Client: The site on my target, a DUF4286 domain-containing protein from Actinomycetes, pairs a helix bearing lysines, alanines and an asparagine with loops containing methionine, valine and prolines. How does a nanobody grip such a mix of charged, polar and greasy surfaces?

The target sequence is: MTRKALLLVHSNAVDGQDDDFNSWYDQVHIPQLLERVPGVVRASRYEASPDRRPLPERYLAVYEIEADDPAAVVKAINKAAAGGELDMSPAMDVSRPPVMALYEPLGGR

The starting nanobody is: QVQLVESGGALVQPGGSLRLSCAASGFTIKGYFARWYRQAPGKEREWVAGMVASNGFTSYEDSVKGRFTISRDDARNTVYLQMNSLKPEDTAVYYCNVEGPGNYWGQGTQVTVSS

Here is the predicted structure of the unmutated complex.
């Protein structure tokens, strides 16, 4: 039974490398995820508003997931990264590591 | 200036254990992607194990799962591969790969499993 979920990935760029980070994310990272990880069906990206920054992460990627087991899709993303199947960027700040959170629908809104 | 150096490869009997080390210099490995590959004579290099250091996720090629463990010691700037229940099929040169500020490779360490 196919289920819907959102995977939210909060992250930061290395100081001064935001342009490289965003270019890599939009032109390389998201396309690879959409192509290579079944169940990742759409992606959109957001920047924290400068007036409202309660979290330390400046950037947010929102992945729409459609799969029988959305948690397995998250595992597949990690497996692809661990296996060298995703081209990573030195502009991603790993000293402030990405935070991943999986959400499921409350009622179909 | 950037260097990955593998060590710990040896000749060992089937069923034995080895721990490979991959010491990094010229950059800090914390938070990056660490992987082990191996190449047997006449074969293509194959992925063996990997780690997403930012969240601790580890993954293994099916034939080594349950026998091999990838780990990292940030204080020593070193990646490890613990290999247990070794089989002759594990005979290969083992390579460390770290992907972070660049994509770096070591020169390899020979593991031979033979009676």
């Amino acid at each position: 039974m196919t289920r819907k979920a959102l995977l939210l990935v909060h992250s930061n760029a290395v100081d001064g490398q935001d342009d490289d980070f965003n270019s890599w994310y939009d032109q390389v990272h998201i396309p690879q995820l959409l192509e290579r990880v079944p169940g990742v069906v759409r992606a959109s990206r957001y920047e924290a508003s400068p007036d409202r920054r309660p979290l330390p992460e400046r950037y947010l990627a929102v992945y729409e997931i459609e799969a029988d087991d959305p948690a397995a899709v998250v595992k597949a993303i990690n497996k692809a990264a661990a296996g060298g199947e995703l081209d990573m960027s030195p502009a991603m700040d790993v000293s402030r590591p990405p935070v991943m959170a999986l959400y499921e629908p409350l009622g179909g809104r | 200036q950037v260097q990955l150096v593998e060590s710990g490869g040896a000749l060992v009997q089937p069923g034995g254990s080895l721990r490979l080390s991959c010491a990094a210099s010229g950059f800090t490995i914390k938070g990056y992607f660490a992987r082990w590959y191996r190449q047997a004579p006449g074969k293509e290099r194959e992925w063996v194990a990997g780690m997403v250091a930012s969240n601790g996720f580890t993954s293994y090629e099916d034939s080594v799962k349950g026998r091999f463990t990838i780990s990292r010691d940030d204080a020593r700037n070193t990646v490890y591969l613990q290999m247990n229940s070794l089989k002759p099929e594990d005979t290969a040169v083992y390579y460390c790969n770290v992907e972070g500020p660049g994509n770096y490779w070591g020169q390899g360490t020979q593991v031979t499993v033979s009676s």

Consultant: It needs to cover nonpolar patches while giving polar groups hydrogen-bond partners. Every structure and outcome here is a computed prediction, plausible but unconfirmed by measurement. Numbering is sequential along each chain and follows no antibody scheme.

In the starting binder, R35 of CDR1 and framework W47 hydrogen-bond to the target's helical backbone. In CDR2, V52 and F57 rest against that helix, while N55 bonds to target N78. Binder Y32 and F33 meet the target's loops, where E99 of CDR3 bonds to the backbone of target M88.

Client: What does the substitution F33M in CDR1 do?

Consultant: It gives a better predicted binder, which becomes the incumbent, the design that variants are built on and compared with. Phenylalanine lies against target M88 and M92, whereas methionine keeps only M88. Binder R35 and V52 also lose packing on target A82 and A81, respectively. A flexible side chain may fit more easily, but the contacts don't explain the gain.

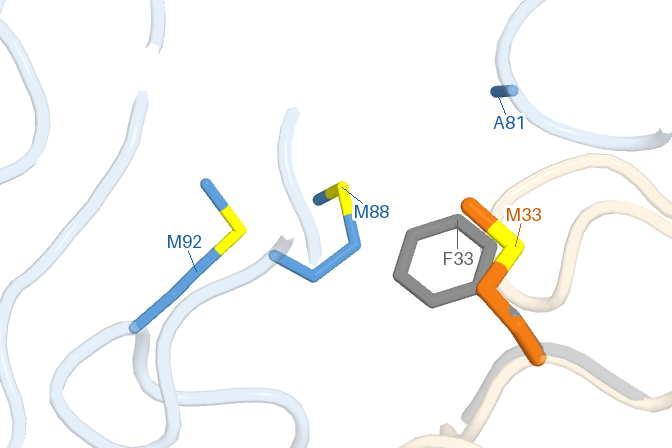
F33M near target A81, M88 and M92, with the old side chain gray, the new one orange and target residues blue. These views use one predicted model apiece and draw its polar contacts as dashes; a bond that most other predictions lack is treated as absent in the text.

Client: And G100Y in CDR3?

Consultant: That variant ranks far lower. Tyrosine, like glycine, only grazes target P90. Binder P101 gains packing there, but E99 loses both its hydrogen bond and its packing with target M88, suggesting that the bulky ring shifts the loop.

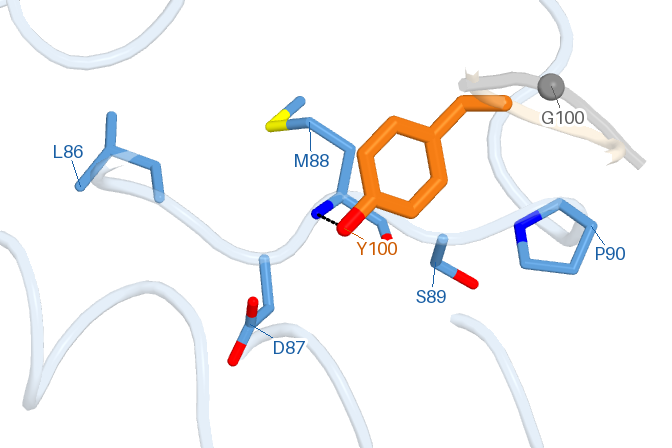
G100Y beside the target stretch from L86 to P90.

Client: What about P101G, next door?

Consultant: It ranks higher and joins F33M in the incumbent. Proline brushes target P90, glycine brushes P90 and V94, and binder M33 loses its packing on target M88. With so little direct contact, the benefit may come from freeing a backbone that proline's ring constrains.

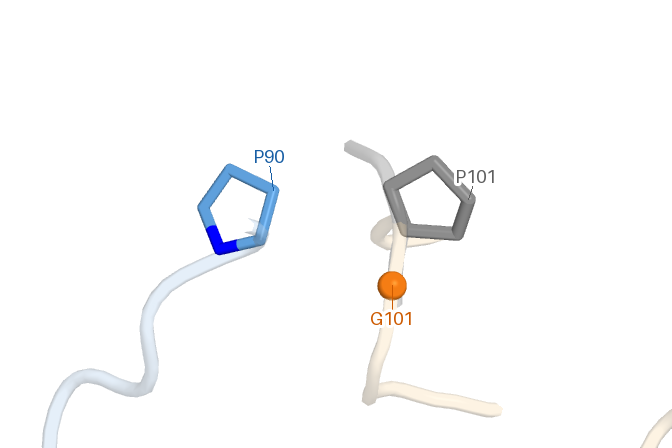
P101G beside target P90.

Client: How does V52N in CDR2 fare?

Consultant: It scores far below the incumbent. Valine's packing on target N78 and A82 gives way to hydrogen bonds with both backbones and the N78 side chain. Binder M33 regains target M88, but Y32 loses target V94 and E99 loses its bond to M88. The new bonds may not repay the cost of stripping water from an amide.

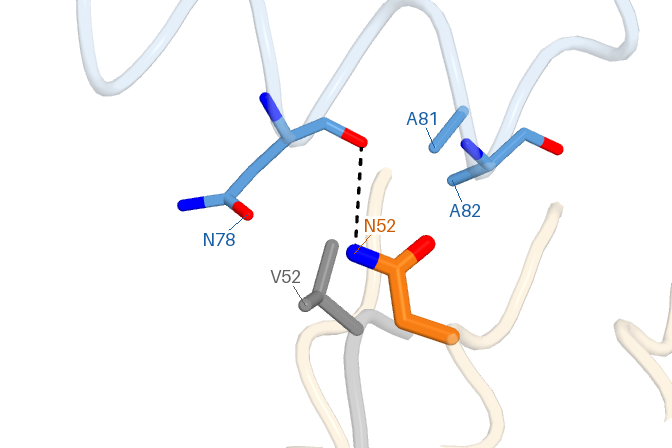
V52N with target N78, A81 and A82.

Client: And G50I, in the same loop?

Consultant: It is a much poorer predicted binder. Glycine sits just within reach of target A82, and with isoleucine the nanobody has no reliable placement. There is probably no room for a branched side chain so near the helix.

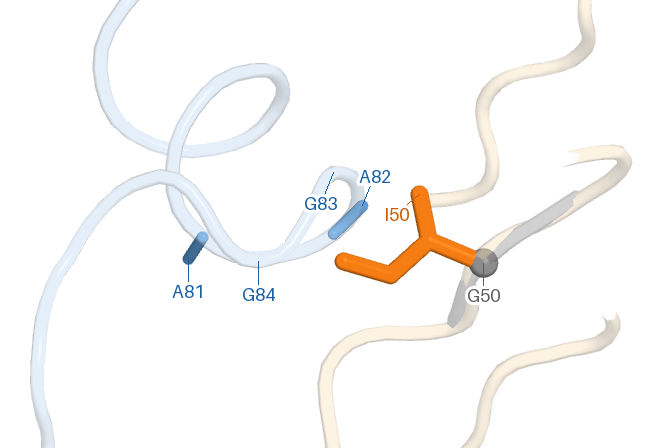
G50I laid onto the earlier design's pose, near target A81 through G84.

Client: What happens with G31L in CDR1?

Consultant: It ranks about level, so the incumbent stays. Glycine skims target V94, while leucine finds no lasting partner. Binder K30 gains target S95 and Y32 gains target M92 and P98, but V52 loses target N78 and E99 loses its bond to target M88. These shifts may cancel.

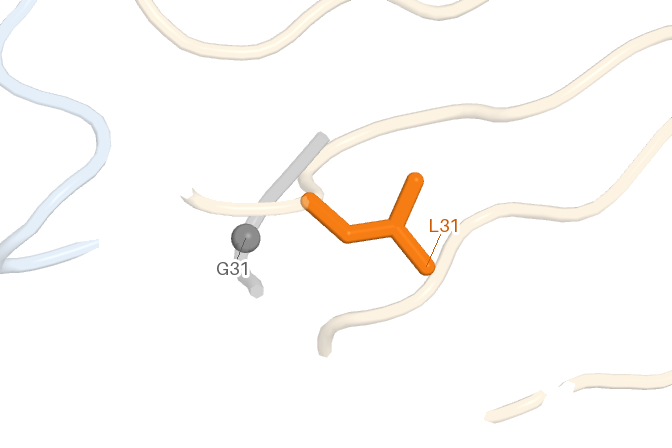
G31L with the old binder laid onto the new pose and no target residue close enough to draw.

Client: Suppose F57L and S59A are combined in CDR2?

Consultant: The pair ranks far lower. Binder F57 spans target K75, N78 and K79, and S59 lightly meets K79 and A82; the variant yields no dependable complex. Leucine may cover the helix less well than a flat ring, but the effects of the substitutions can't be separated.

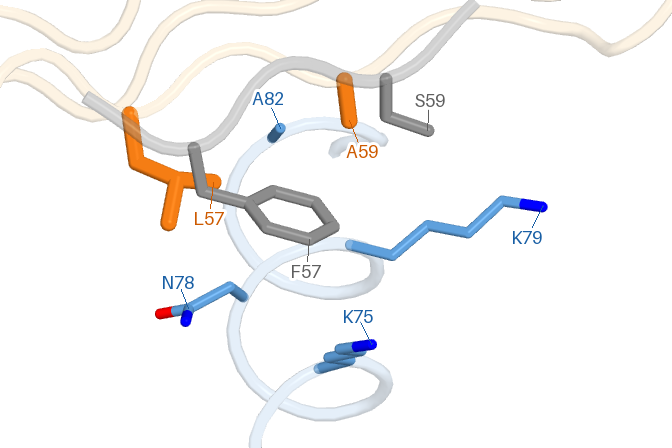
F57L and S59A with target K75, N78, K79 and A82.

Client: And F57G by itself?

Consultant: It scores far below the incumbent, and its binding position is uncertain. Glycine removes the ring that covers target K75, N78 and K79. Lysines have long hydrocarbon stems beneath their charged tips, which plausibly make a good seat for phenylalanine.

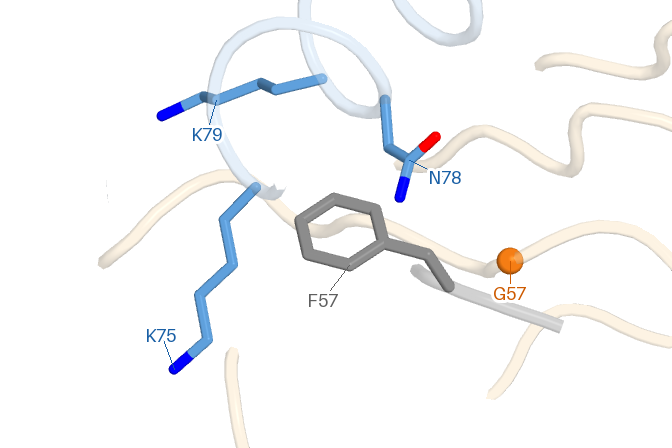
F57G with target K75, N78 and K79.

Client: What about F57H together with G101F?

Consultant: This is a much poorer predicted binder, with no settled arrangement on the target. Histidine offers the target's lysines a smaller, more polar ring, while phenylalanine adds bulk where glycine only brushes target P90 and V94. Either could be responsible.

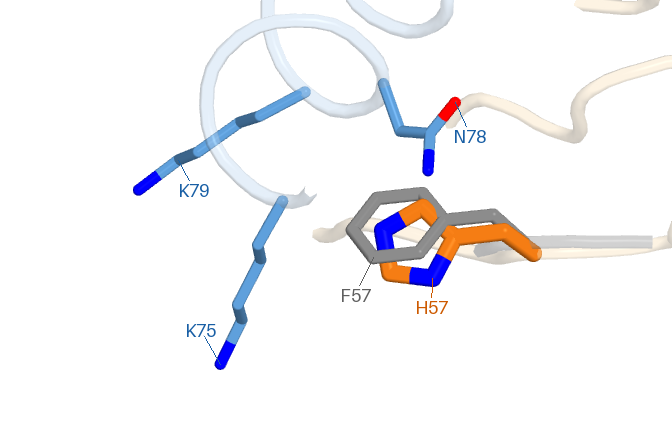
F57H laid onto the earlier design's pose, with target K75, N78 and K79.

Client: And N55H with E99L?

Consultant: That variant ranks far lower and cannot be placed with confidence. It replaces both the amide that bonds to target N78 and the carboxylate that bonds to the target's M88 backbone. Histidine has a different geometry and leucine's side chain cannot hydrogen-bond, though the share of each in the loss is unknown.

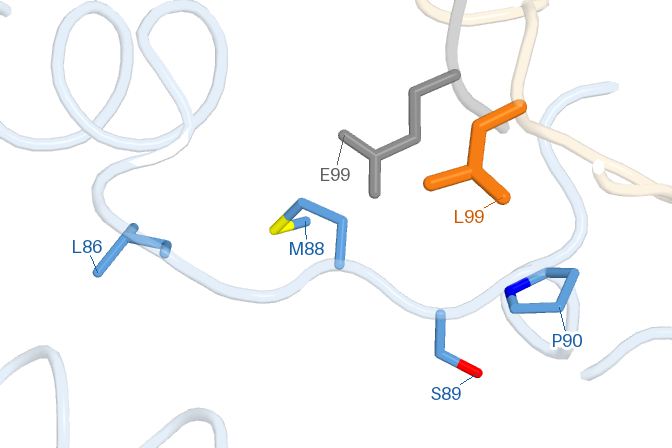
E99L with target L86, M88, S89 and P90.

Client: How does G101T compare?

Consultant: It scores far below the incumbent. Threonine keeps a faint contact with target P90 but not V94, and binder E99 loses its bond to target M88. G31L loses that bond without penalty, so restriction of the CDR3 backbone may matter more.

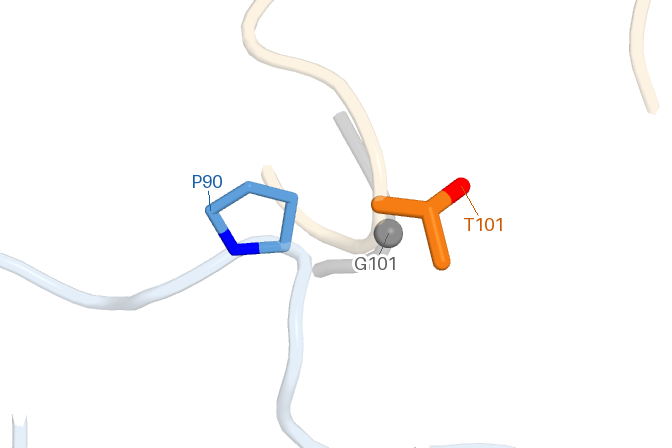
G101T beside target P90.

Client: R35K keeps the positive charge in CDR1. What is the result?

Consultant: A far poorer predicted binder. Arginine bonds to the backbone of target A81 and A82 and lies against G84, whereas lysine hardly reaches them. Arginine's broad guanidinium group can probably bridge carbonyls at the helix end in a way that lysine's amine cannot.

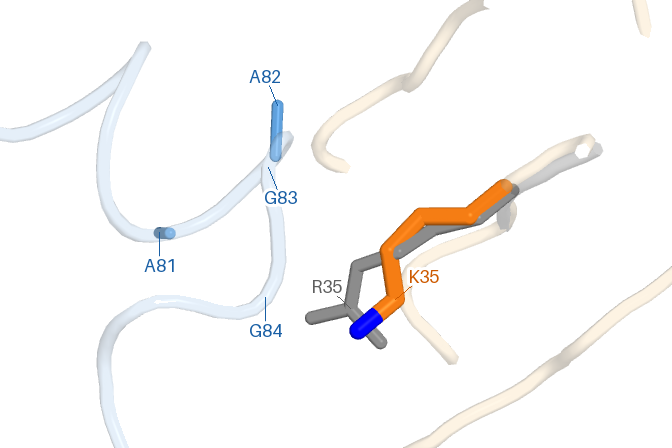
R35K with target A81, A82, G83 and G84.

Client: What about E99D with G102R in CDR3?

Consultant: The variant ranks higher, and both substitutions enter the incumbent. The shorter aspartate still rests on target M88 but gives up the backbone hydrogen bond. Arginine grazes target P90, where glycine has no stable contact. These contacts don't explain the gain, and neither substitution can take the credit alone.

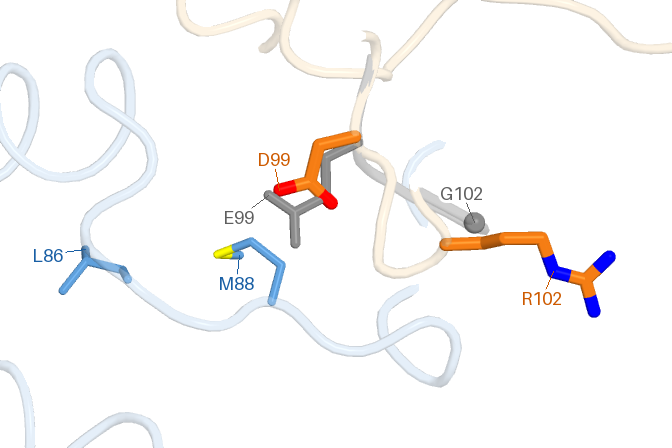
The E99D and G102R variant near target L86 and M88.

Client: And G101D on that background?

Consultant: It ranks far lower. Glycine lightly touches target M88, S89 and P90, while aspartate presses against P90. Closer contact may not make up for lost backbone freedom, or for placing a charge beside a nonpolar ring.

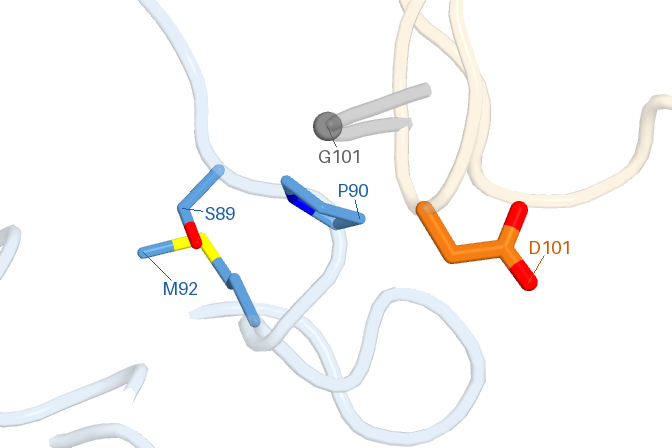
G101D with target S89, P90 and M92, the old binder laid onto the new pose.

Client: What does F57G do in this incumbent?

Consultant: It ranks lower, though by less than before. Contact with target K75, N78 and K79 disappears at this position, and binder N55 loses its bond to N78, so the ring may also steady its neighbor. Binder S59 now leans on target K79, perhaps compensating in part.

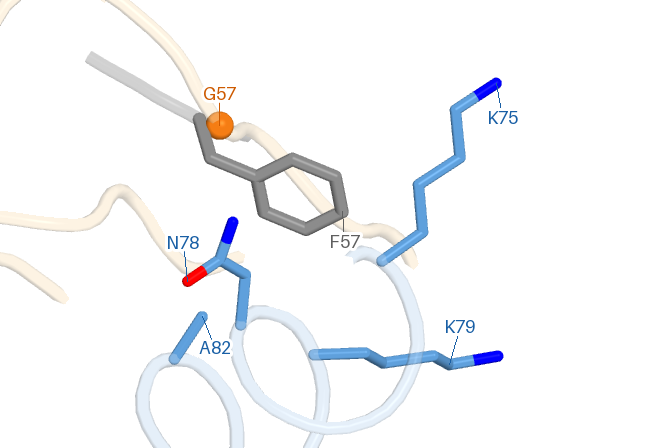
F57G with target K75, N78, K79 and A82.

Client: How about D99M?

Consultant: It is a much poorer predicted binder. Aspartate sits against target M88, but methionine leaves the complex poorly defined. Although M88 is greasy, the exposed backbone around it may favor a polar partner.

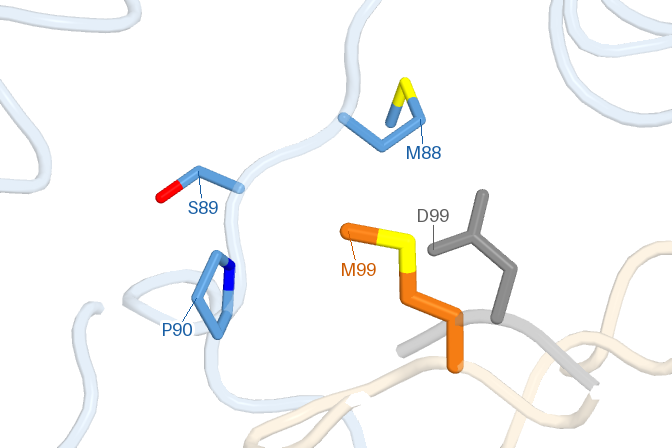
D99M with target M88, S89 and P90.

Client: And G101P, restoring the starting residue?

Consultant: It scores far below the incumbent. Of glycine's light contacts with target M88, S89 and P90, proline retains only P90, and binder M33 loses its packing on target A81. This again suggests that CDR3 needs a shape that glycine adopts most easily.

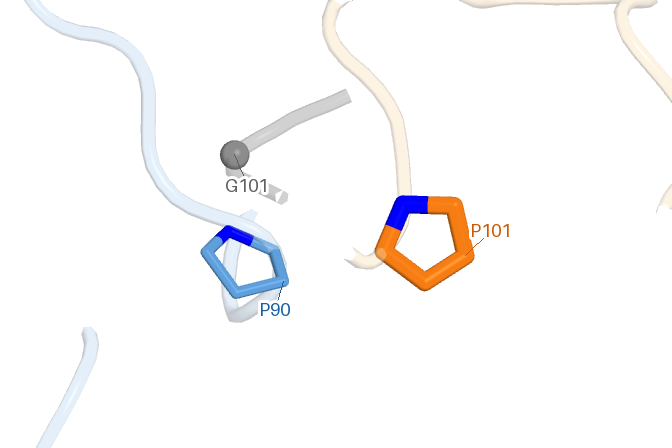
G101P beside target P90, the old binder laid onto the new pose.

Client: What about F57D with D99L?

Consultant: That pair ranks far lower, with no trustworthy binding geometry. An acid might seem to suit target K75 and K79, but it sacrifices the ring's packing, while leucine removes the acid beside target M88. Either loss, or both, could account for the result.

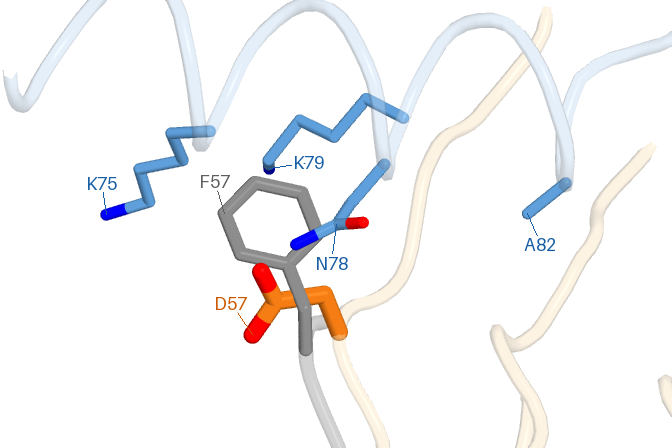
F57D with target K75, N78, K79 and A82.

Client: Which design is best overall?

Consultant: The one carrying F33M, E99D, P101G and G102R. It ranks far above the start, and its interface is predicted with confidence.

Its sequence is: QVQLVESGGALVQPGGSLRLSCAASGFTIKGYMARWYRQAPGKEREWVAGMVASNGFTSYEDSVKGRFTISRDDARNTVYLQMNSLKPEDTAVYYCNVDGGRNYWGQGTQVTVSS

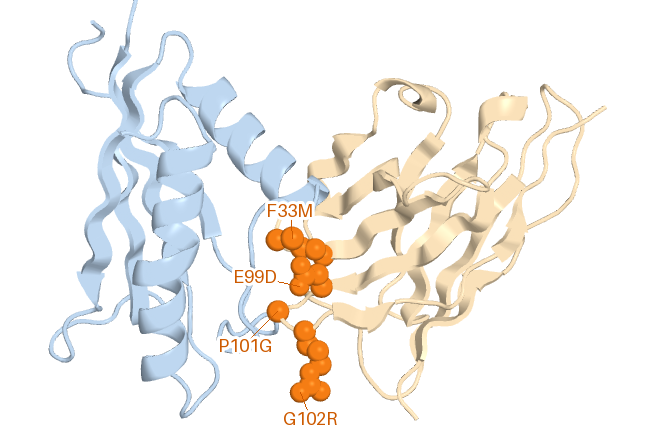
The whole final complex, with the target pale blue, the binder pale orange and side chains that differ from the start as orange spheres.

Client: So what does this target want from a binder?

Consultant: Along the helix, the predictions favor binder R35 bonding to the backbone of target A81 and A82, nonpolar V52 against N78 and A82, and aromatic F57 across K75, N78 and K79. Binder W47 and N55 add hydrogen bonds to target A82 and N78, though neither is varied alone. Flexible M33 is preferred to phenylalanine.

At the target's loops, binder Y32 meets V94 and S54 meets P98. The predictions favor an acid at binder position 99 beside target M88, best as D99 paired with R102, and glycine at binder positions 50, 100 and 101. They disfavor larger residues at those glycines, lysine at 35, asparagine at 52, a greasy residue at 99 and removal of the ring at 57. Framework K65 remains near target K79, a possible repulsion that no variant tests.